# Substitutions in a minibinder against a Micromonospora Type VII secretion target

The target was a Type VII secretion target protein from Micromonospora.

Target sequence: MTPPPSKKDVEVATDTLRTEAGMWLRHSDTMAAITSRAEGLRMTALEAGLFQLLVKPYDEAADQITSRCREGRQRMTEIATTLRKVADTYDAEDASNAHELNNLY

Starting binder sequence: HLTKEEIEEAIEDLKKEMKKLSKRIKELEDLYEEVSDHLSDVEDEHGGDDEFEDIADDPKDILDLAEFMIKLLEIGIKLDKKEIKKLKQ

Structure prediction before any mutation:
């Protein structure tokens, strides 16, 4: 049976979780910028030229890039949000636990 | 049967397309490099984490798709060059 973590241990853990969440949000922001650039990669109006034969697979790949970028951005944001929720939960439990300990001693 | 003026116009249209395709290759090369740098940054910060392995497939797929698109654009340029050569004969 492991003793409960101290207040200092919880503060180190929540600081770590929030630092990690910030890193994932920065990665998500980078993906959002890449997504914006990727949306311009579709082939706009084509005139006389043989690339017309290749436009369909080209634009399908461009759409896949945009889809992958959006998915990556969303997953990175979800990781950051989850880490922050866990940190917020620990802060609330730590405050409650600190109050109970103070009352006992 | 094409007139000389129609042949010259067709050649100019093909040259315009080749310029557009070349510009798009540079844009895709820039995107590739930015995604590759981003993946390296994420791997440096989180390499070995279970969450990184789940996320890394999307950026790697983007790199593969960008390479595929560059190859298509290069084929388009080769086809346009070949057509220009035929029109000049």
């Amino acid at each position: 049976m492991t003793p409960p973590p101290s207040k200092k241990d919880v503060e180190v853990a929540t600081d770590t979780l929030r630092t990690e969440a910030g890193m994932w949000l920065r990665h998500s922001d980078t993906m959002a910028a890449i997504t914006s650039r990727a949306e311009g990669l579709r082939m706009t109006a084509l005139e006389a030229g043989l690339f017309q034969l290749l436009v369909k697979p080209y634009d399908e790949a461009a759409d896949q890039i945009t889809s992958r970028c959006r998915e990556g951005r969303q997953r990175m944001t979800e990781i950051a949000t989850t880490l922050r929720k866990v940190a917020d939960t620990y802060d609330a439990e730590d405050a409650s636990n600190a109050h109970e300990l103070n009352n006992l001693y | 049967h094409l007139t000389k003026e129609e042949i010259e116009e067709a050649i100019e249209d093909l040259k315009k397309e080749m310029k557009k395709l070349s510009k798009r290759i540079k844009e895709l090369e820039d995107l590739y490099e930015e995604v590759s740098d981003h993946l390296s940054d994420v791997e440096d910060e989180h390499g070995g984490d279970d969450e990184f392995e789940d996320i890394a497939d999307d950026p790697k797929d983007i790199l593969d798709l960008a390479e595929f698109m560059i190859k298509l654009l290069e084929i388009g340029i080769k086809l346009d060059k070949k057509e220009i050569k035929k029109l000049k004969q």

All structures and binding effects described here were predicted by computation, not measured in a laboratory.

## Design 1: D61W/L65I/M69Y/L79W

Relative to the starting binder, D61W/L65I/M69Y/L79W greatly weakened the predicted association with the target. All four positions lay on binder helix 2. W61 packed against target Q64 and R68 but gave up the aspartate's salt bridge to R68. Isoleucine at binder position 65 kept target I65 and lost A61 and Q64. Y69 traded target A62 for packing and a backbone hydrogen bond at P57, while W79 stayed on target L50.

Helix 1 also lost hydrogen bonds, from E17 to the backbone of target L50 and F51 and from R24 to target Y58. The added bulk may have shifted how the binder sat, though no single substitution could be blamed. The starting binder remained the running best.

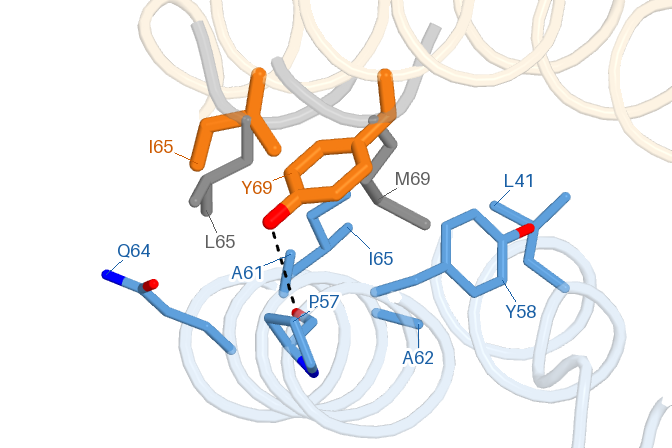
Binder M69Y and L65I near target P57, Y58, A61, Q64 and I65, with old side chains in gray, new ones in orange and target residues in blue. The close-ups each come from a single predicted structure, whose polar contacts are dashed; the text counts only contacts that most of the models share.

## Design 2: L79M

L79M made the modelled interaction neither stronger nor weaker than that of the running best. The leucine, late in helix 2, lay against target L50, and the more flexible methionine reached L54 as well. Both side chains apparently suited this hydrophobic patch, and leucine was retained.

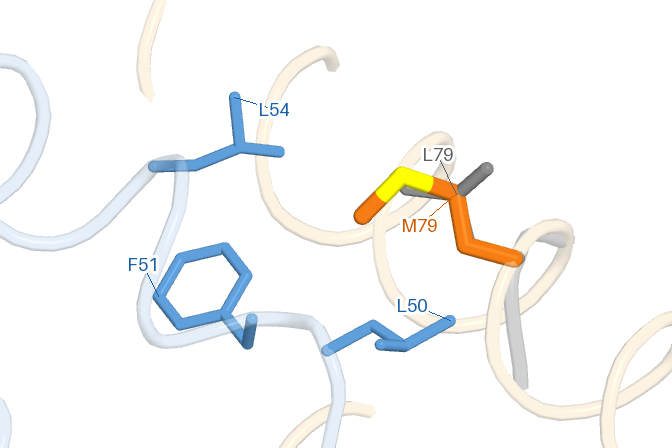
Binder L79M with target L50, F51 and L54.

## Design 3: L31F

With L31F in place, the binder was predicted to outbind the running best. Leucine at this helix 1 position had touched target I34 and I65. Phenylalanine kept both and extended to R37, A38 and L41. A broad ring can cover aliphatic side chains and the nonpolar stem of an arginine together, which plausibly helped in this background. L31F was carried forward.

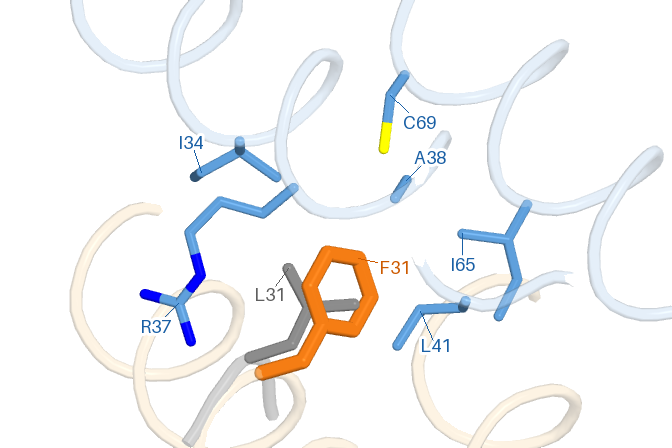
Binder L31F among target I34, R37, A38, L41 and I65.

## Design 4: H46F

After H46F, the binder was expected to bind as before. At the end of helix 1, histidine had hydrogen-bonded to target E20 and H27 and rested on M23 and W24. Phenylalanine packed against E20, M23 and W24 but could not form those bonds. Nonpolar burial may have offset the polar loss, and the substitution was not kept.

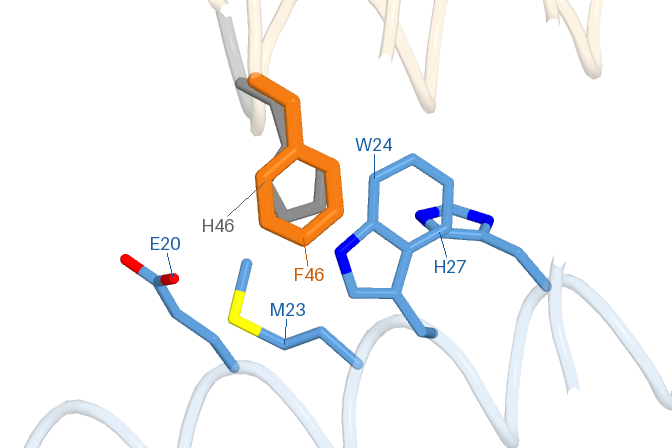
Binder H46F beside target E20, M23, W24 and H27.

## Design 5: H38N/V42L/E45D/H46F

Relative to the running best, H38N/V42L/E45D/H46F did not appreciably alter the computed association. Along helix 1, N38 kept target I34 but lost H27 and T30, while L42 added target M76 to the valine's contacts with W24 and H27. D45 lost the salt bridge to target R26, and F46 lay on target M23, W24 and H27 without the histidine's hydrogen bonds. The effects may have cancelled or each been small. The L31F binder stayed the running best.

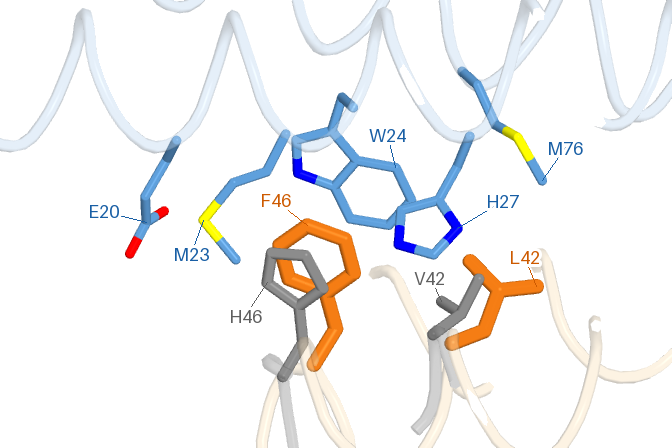
Binder H46F and V42L with target E20, M23, W24, H27 and M76.

## Design 6: E45D

E45D alone left the predicted interaction about as strong as the running best's. Aspartate, one methylene shorter, still touched target M23 and hydrogen-bonded to H27, but no longer paired with R26. Binder H46 also lost its hydrogen bond to target H27. These polar links seemed to contribute little, as is common where water competes for them. E45D was set aside.

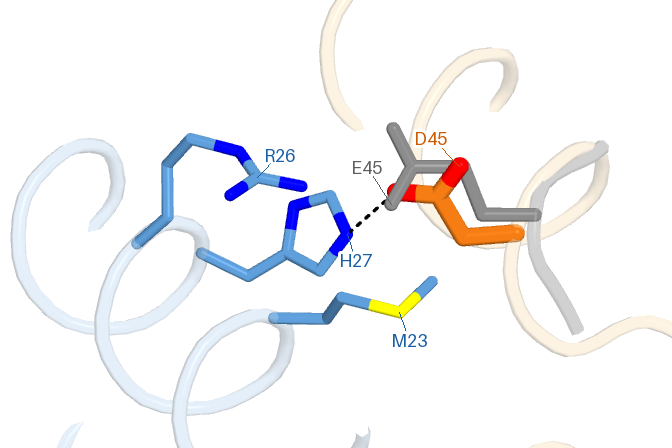
Binder E45D near target M23, R26 and H27.

## Design 7: L65I/A66R/D80R/E83D

With L65I/A66R/D80R/E83D in place, the binder was predicted to underperform the running best by a wide margin. It could not be placed reliably on the target, so there were no new contacts to interpret.

Beforehand, on helix 2, L65 had packed against target A61, Q64 and I65, and D80 had hydrogen-bonded to the backbone of target L50. A66 and E83 had only grazed target I65 and L50, respectively. Arginine might have crowded the space at 66 or removed a useful hydrogen-bond acceptor at 80, but neither idea was tested separately. The set was discarded.

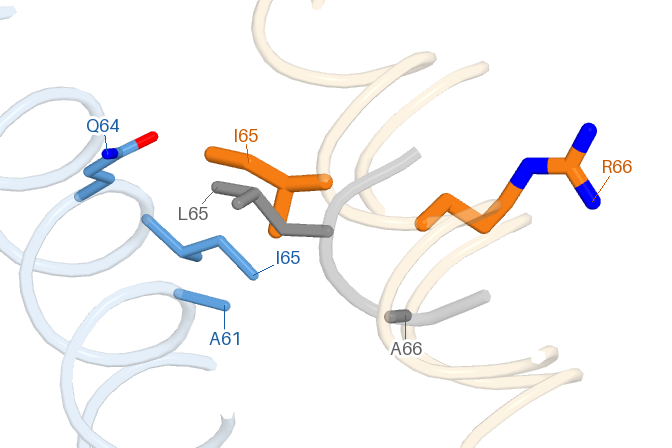
Binder L65I and A66R with target A61, Q64 and I65.

## Design 8: H38A

After H38A, predicted binding stayed much the same. The histidine on helix 1 had lain across target H27, T30 and I34, whereas alanine only brushed T30 and I34. Losing the whole ring at no evident cost suggested that its packing added little net benefit. The running best kept H38.

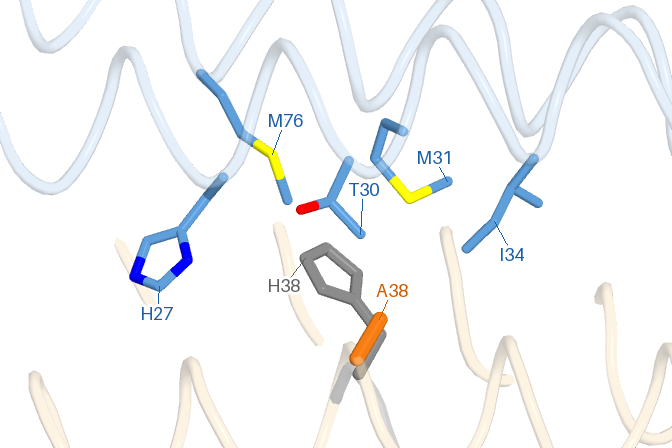
Binder H38A facing target H27, T30, M31 and I34.

## Design 9: E45D/H46F/D58Y/P59Y

Relative to the running best, E45D/H46F/D58Y/P59Y strengthened the predicted association. On helix 2, neither D58 nor P59 had made a consistent target contact. Tyrosine at 58 now lay against target R68, E71, G72 and R75, and tyrosine at 59 reached target M31 and M76. On helix 1, D45 lost the salt bridge to target R26, and F46 exchanged hydrogen bonds for packing at target E20 and H27.

The tyrosines were the likelier source of the gain, since E45D and H46F had each been neutral alone, although the combination could have mattered. A helical glycine leaves room for a ring between its long-chained neighbours, and methionines pack well against aromatics. Removing proline may also have steadied the helix. All four substitutions joined L31F in the running best.

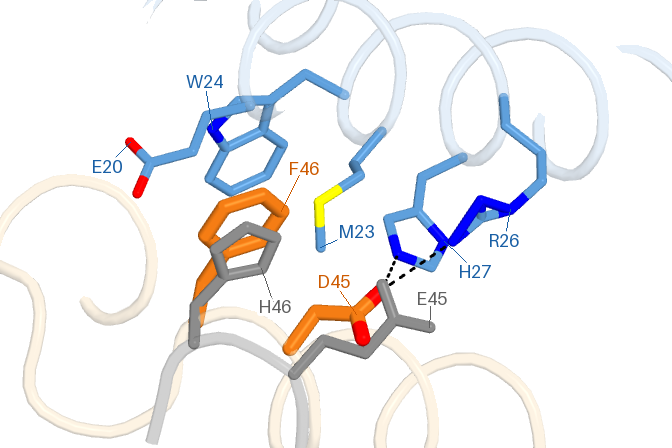
Binder H46F and E45D with target E20, M23, W24, R26 and H27.

## Design 10: L65I

L65I made the computed interaction neither stronger nor weaker than that of the new running best. Isoleucine on helix 2 met the same target residues as leucine: A61, Q64 and I65. This pointed toward the other substitutions as the cause of the large losses in designs 1 and 7, although the background had since changed. Leucine stayed.

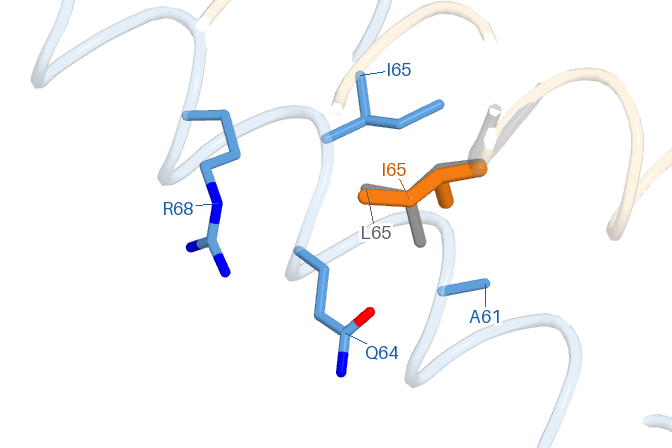
Binder L65I against target A61, Q64, I65 and R68.

## Design 11: F31V/V35F/H38S/F68R

With F31V/V35F/H38S/F68R in place, the modelled binder appeared to match the running best. V31 retained only target A38, but F35, one helical turn along, took over target I34 and I65. Moving the ring may therefore have compensated for the smaller residue at 31. S38 lost the histidine's packing and its hydrogen bond to target H27. On helix 2, binder R68 left target P57 and A61 and only skimmed Q64. None of these was carried forward.

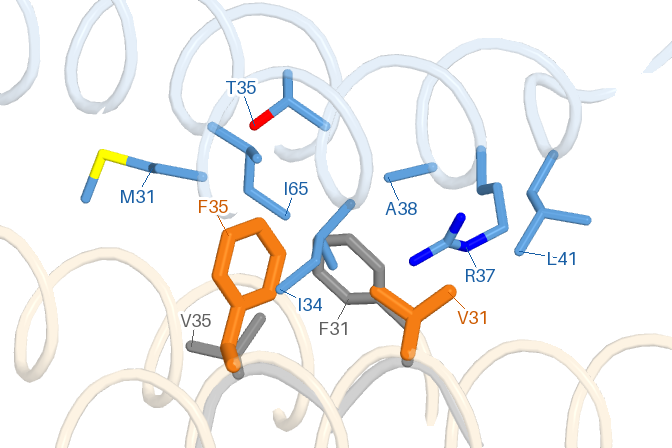
Binder F31V and V35F among target I34, R37, A38, L41 and I65.

## Design 12: D13K/K20F/H38A/D54E

After D13K/K20F/H38A/D54E, the binder was expected to bind about as tightly as before. Position 13 hardly reached target A48 with either charge. F20 exchanged the lysine's salt bridge to target E47 for nonpolar contact with M43, possibly an even trade. Alanine at 38 again shed most of the histidine's contacts, and E54 on helix 2 preserved the salt bridge to target R75. The running best was unchanged.

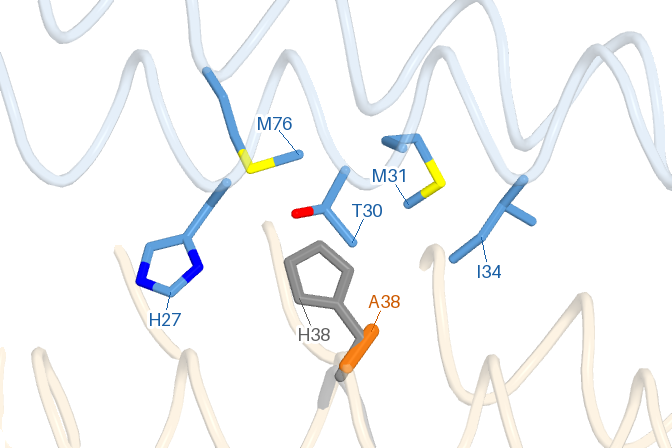
Binder H38A with target H27, T30, M31, I34 and M76.

## Design 13: E27L/I55Q/F68L/L79M

Relative to the running best, E27L/I55Q/F68L/L79M did not noticeably alter the predicted association. L27 on helix 1 packed against target L41, whereas glutamate had merely grazed R37. On helix 2, M79 again added target L54, Q55 kept target W24 and M76 but lost R75 and I79, and L68 lost target P57 and scarcely met A61. Hydrophobic gains may have balanced the losses, and the set was not adopted.

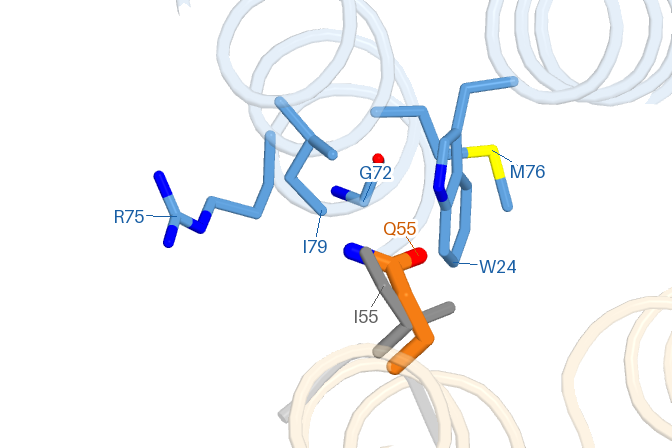
Binder I55Q near target W24, R75, M76 and I79.

## Design 14: F31L

The reversion F31L made the modelled interaction neither stronger nor weaker. Leucine kept only target I65, giving up I34, R37, A38 and L41. Meanwhile, binder M69 picked up target L41 and binder I62 picked up target M31.

The contacts did not clearly explain why the ring had helped in design 3 yet was dispensable here. Perhaps the substitutions from design 9 had reduced the binder's reliance on it. F31 was retained.

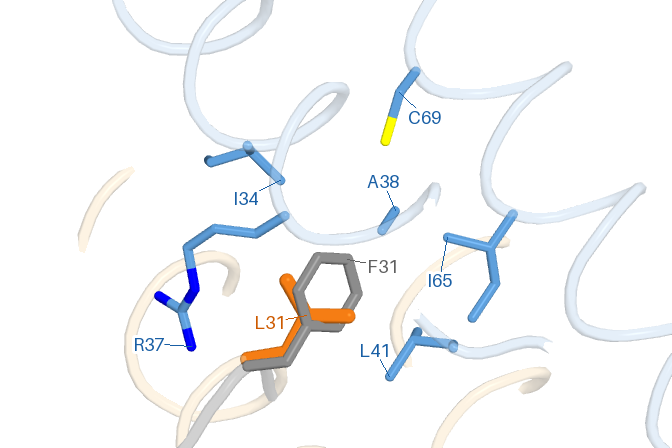
Binder F31L among target I34, R37, A38, L41 and I65.

## Design 15: F31L/D45E/Y58D/Y59N

With F31L/D45E/Y58D/Y59N in place, the binder was predicted to underperform the running best. Aspartate at 58 made only glancing contact with target R68 and R75, and asparagine at 59 lost target M76 and hardly reached M31. L31 again held only target I65, while E45 regained its salt bridge to target R26.

F31L alone had been neutral, as had the exchange of acids at 45 in an earlier background. Losing the tyrosines was thus the most plausible cause, though their roles were not separated and removing F31 alongside them may have added to the cost. These substitutions were dropped.

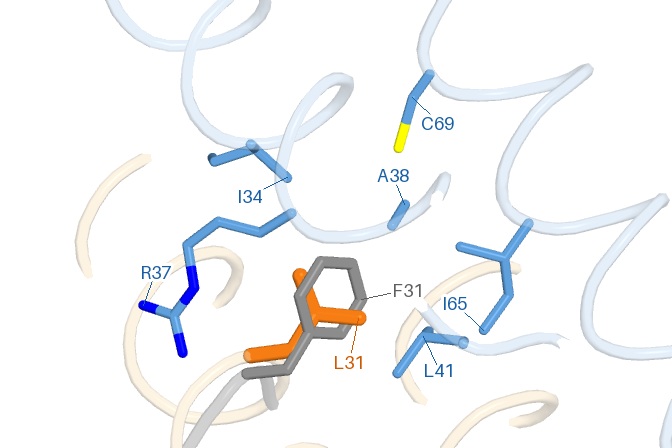
Binder F31L with target I34, R37, A38, L41, I65 and C69.

## Design 16: H38N

After H38N, the binder was predicted to bind as before. Histidine had hydrogen-bonded to target H27 and packed against H27, T30, M31 and I34, while asparagine only skirted T30 and I34. As with alanine, a well-connected side chain seemed replaceable. The substitution was not kept.

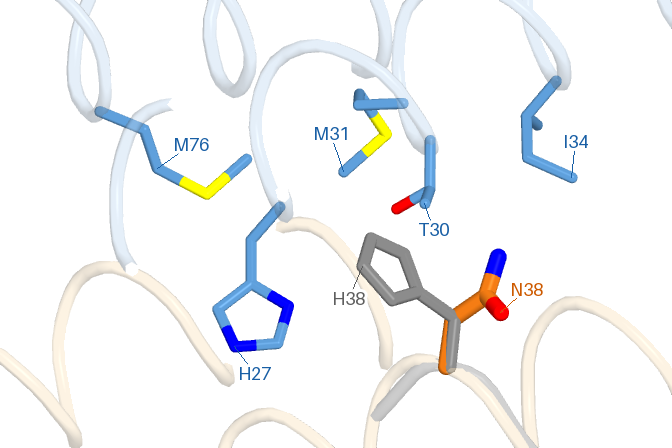
Binder H38N facing target H27, T30, M31 and I34.

## The final binder

The best overall was design 9, which carried L31F/E45D/H46F/D58Y/P59Y. It was predicted to bind better than the starting binder, and its interface was modelled with confidence.

Final binder sequence: HLTKEEIEEAIEDLKKEMKKLSKRIKELEDFYEEVSDHLSDVEDDFGGDDEFEDIADYYKDILDLAEFMIKLLEIGIKLDKKEIKKLKQ

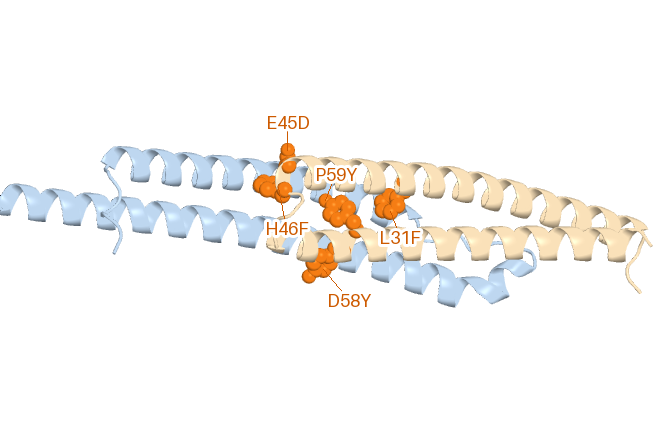
The whole final complex, with the target in pale blue, the binder in pale orange and side chains that differ from the start as orange spheres.

## What this target wants from a binder

The predictions favored broad nonpolar and aromatic packing from both binder helices. The best-supported addition was the tyrosine pair at binder 58 and 59, one over target G72 and its charged neighbours, the other on target M31 and M76. Phenylalanine at 31 helped against target I34, L41 and I65 in the starting background but later became optional.

Leucine or isoleucine suited binder 65, and leucine or methionine suited 79. Binder M69, L72 and L73 covered target Y58. Polar links ran from binder E17 and D80 to the backbone around target L50, from R24 to target Y58, and from D61 to target R68, though none was tested alone. Binder 38 tolerated smaller residues, 45 took either acid, and 46 took histidine or phenylalanine.

The predictions disfavored small polar residues at 58 and 59, at least alongside leucine at 31. They most strongly disfavored the combinations that put bulky aromatics at 61, 69 and 79 or arginines at 66 and 80. On helix 2, added bulk fared best where the original residues had left the target surface uncovered.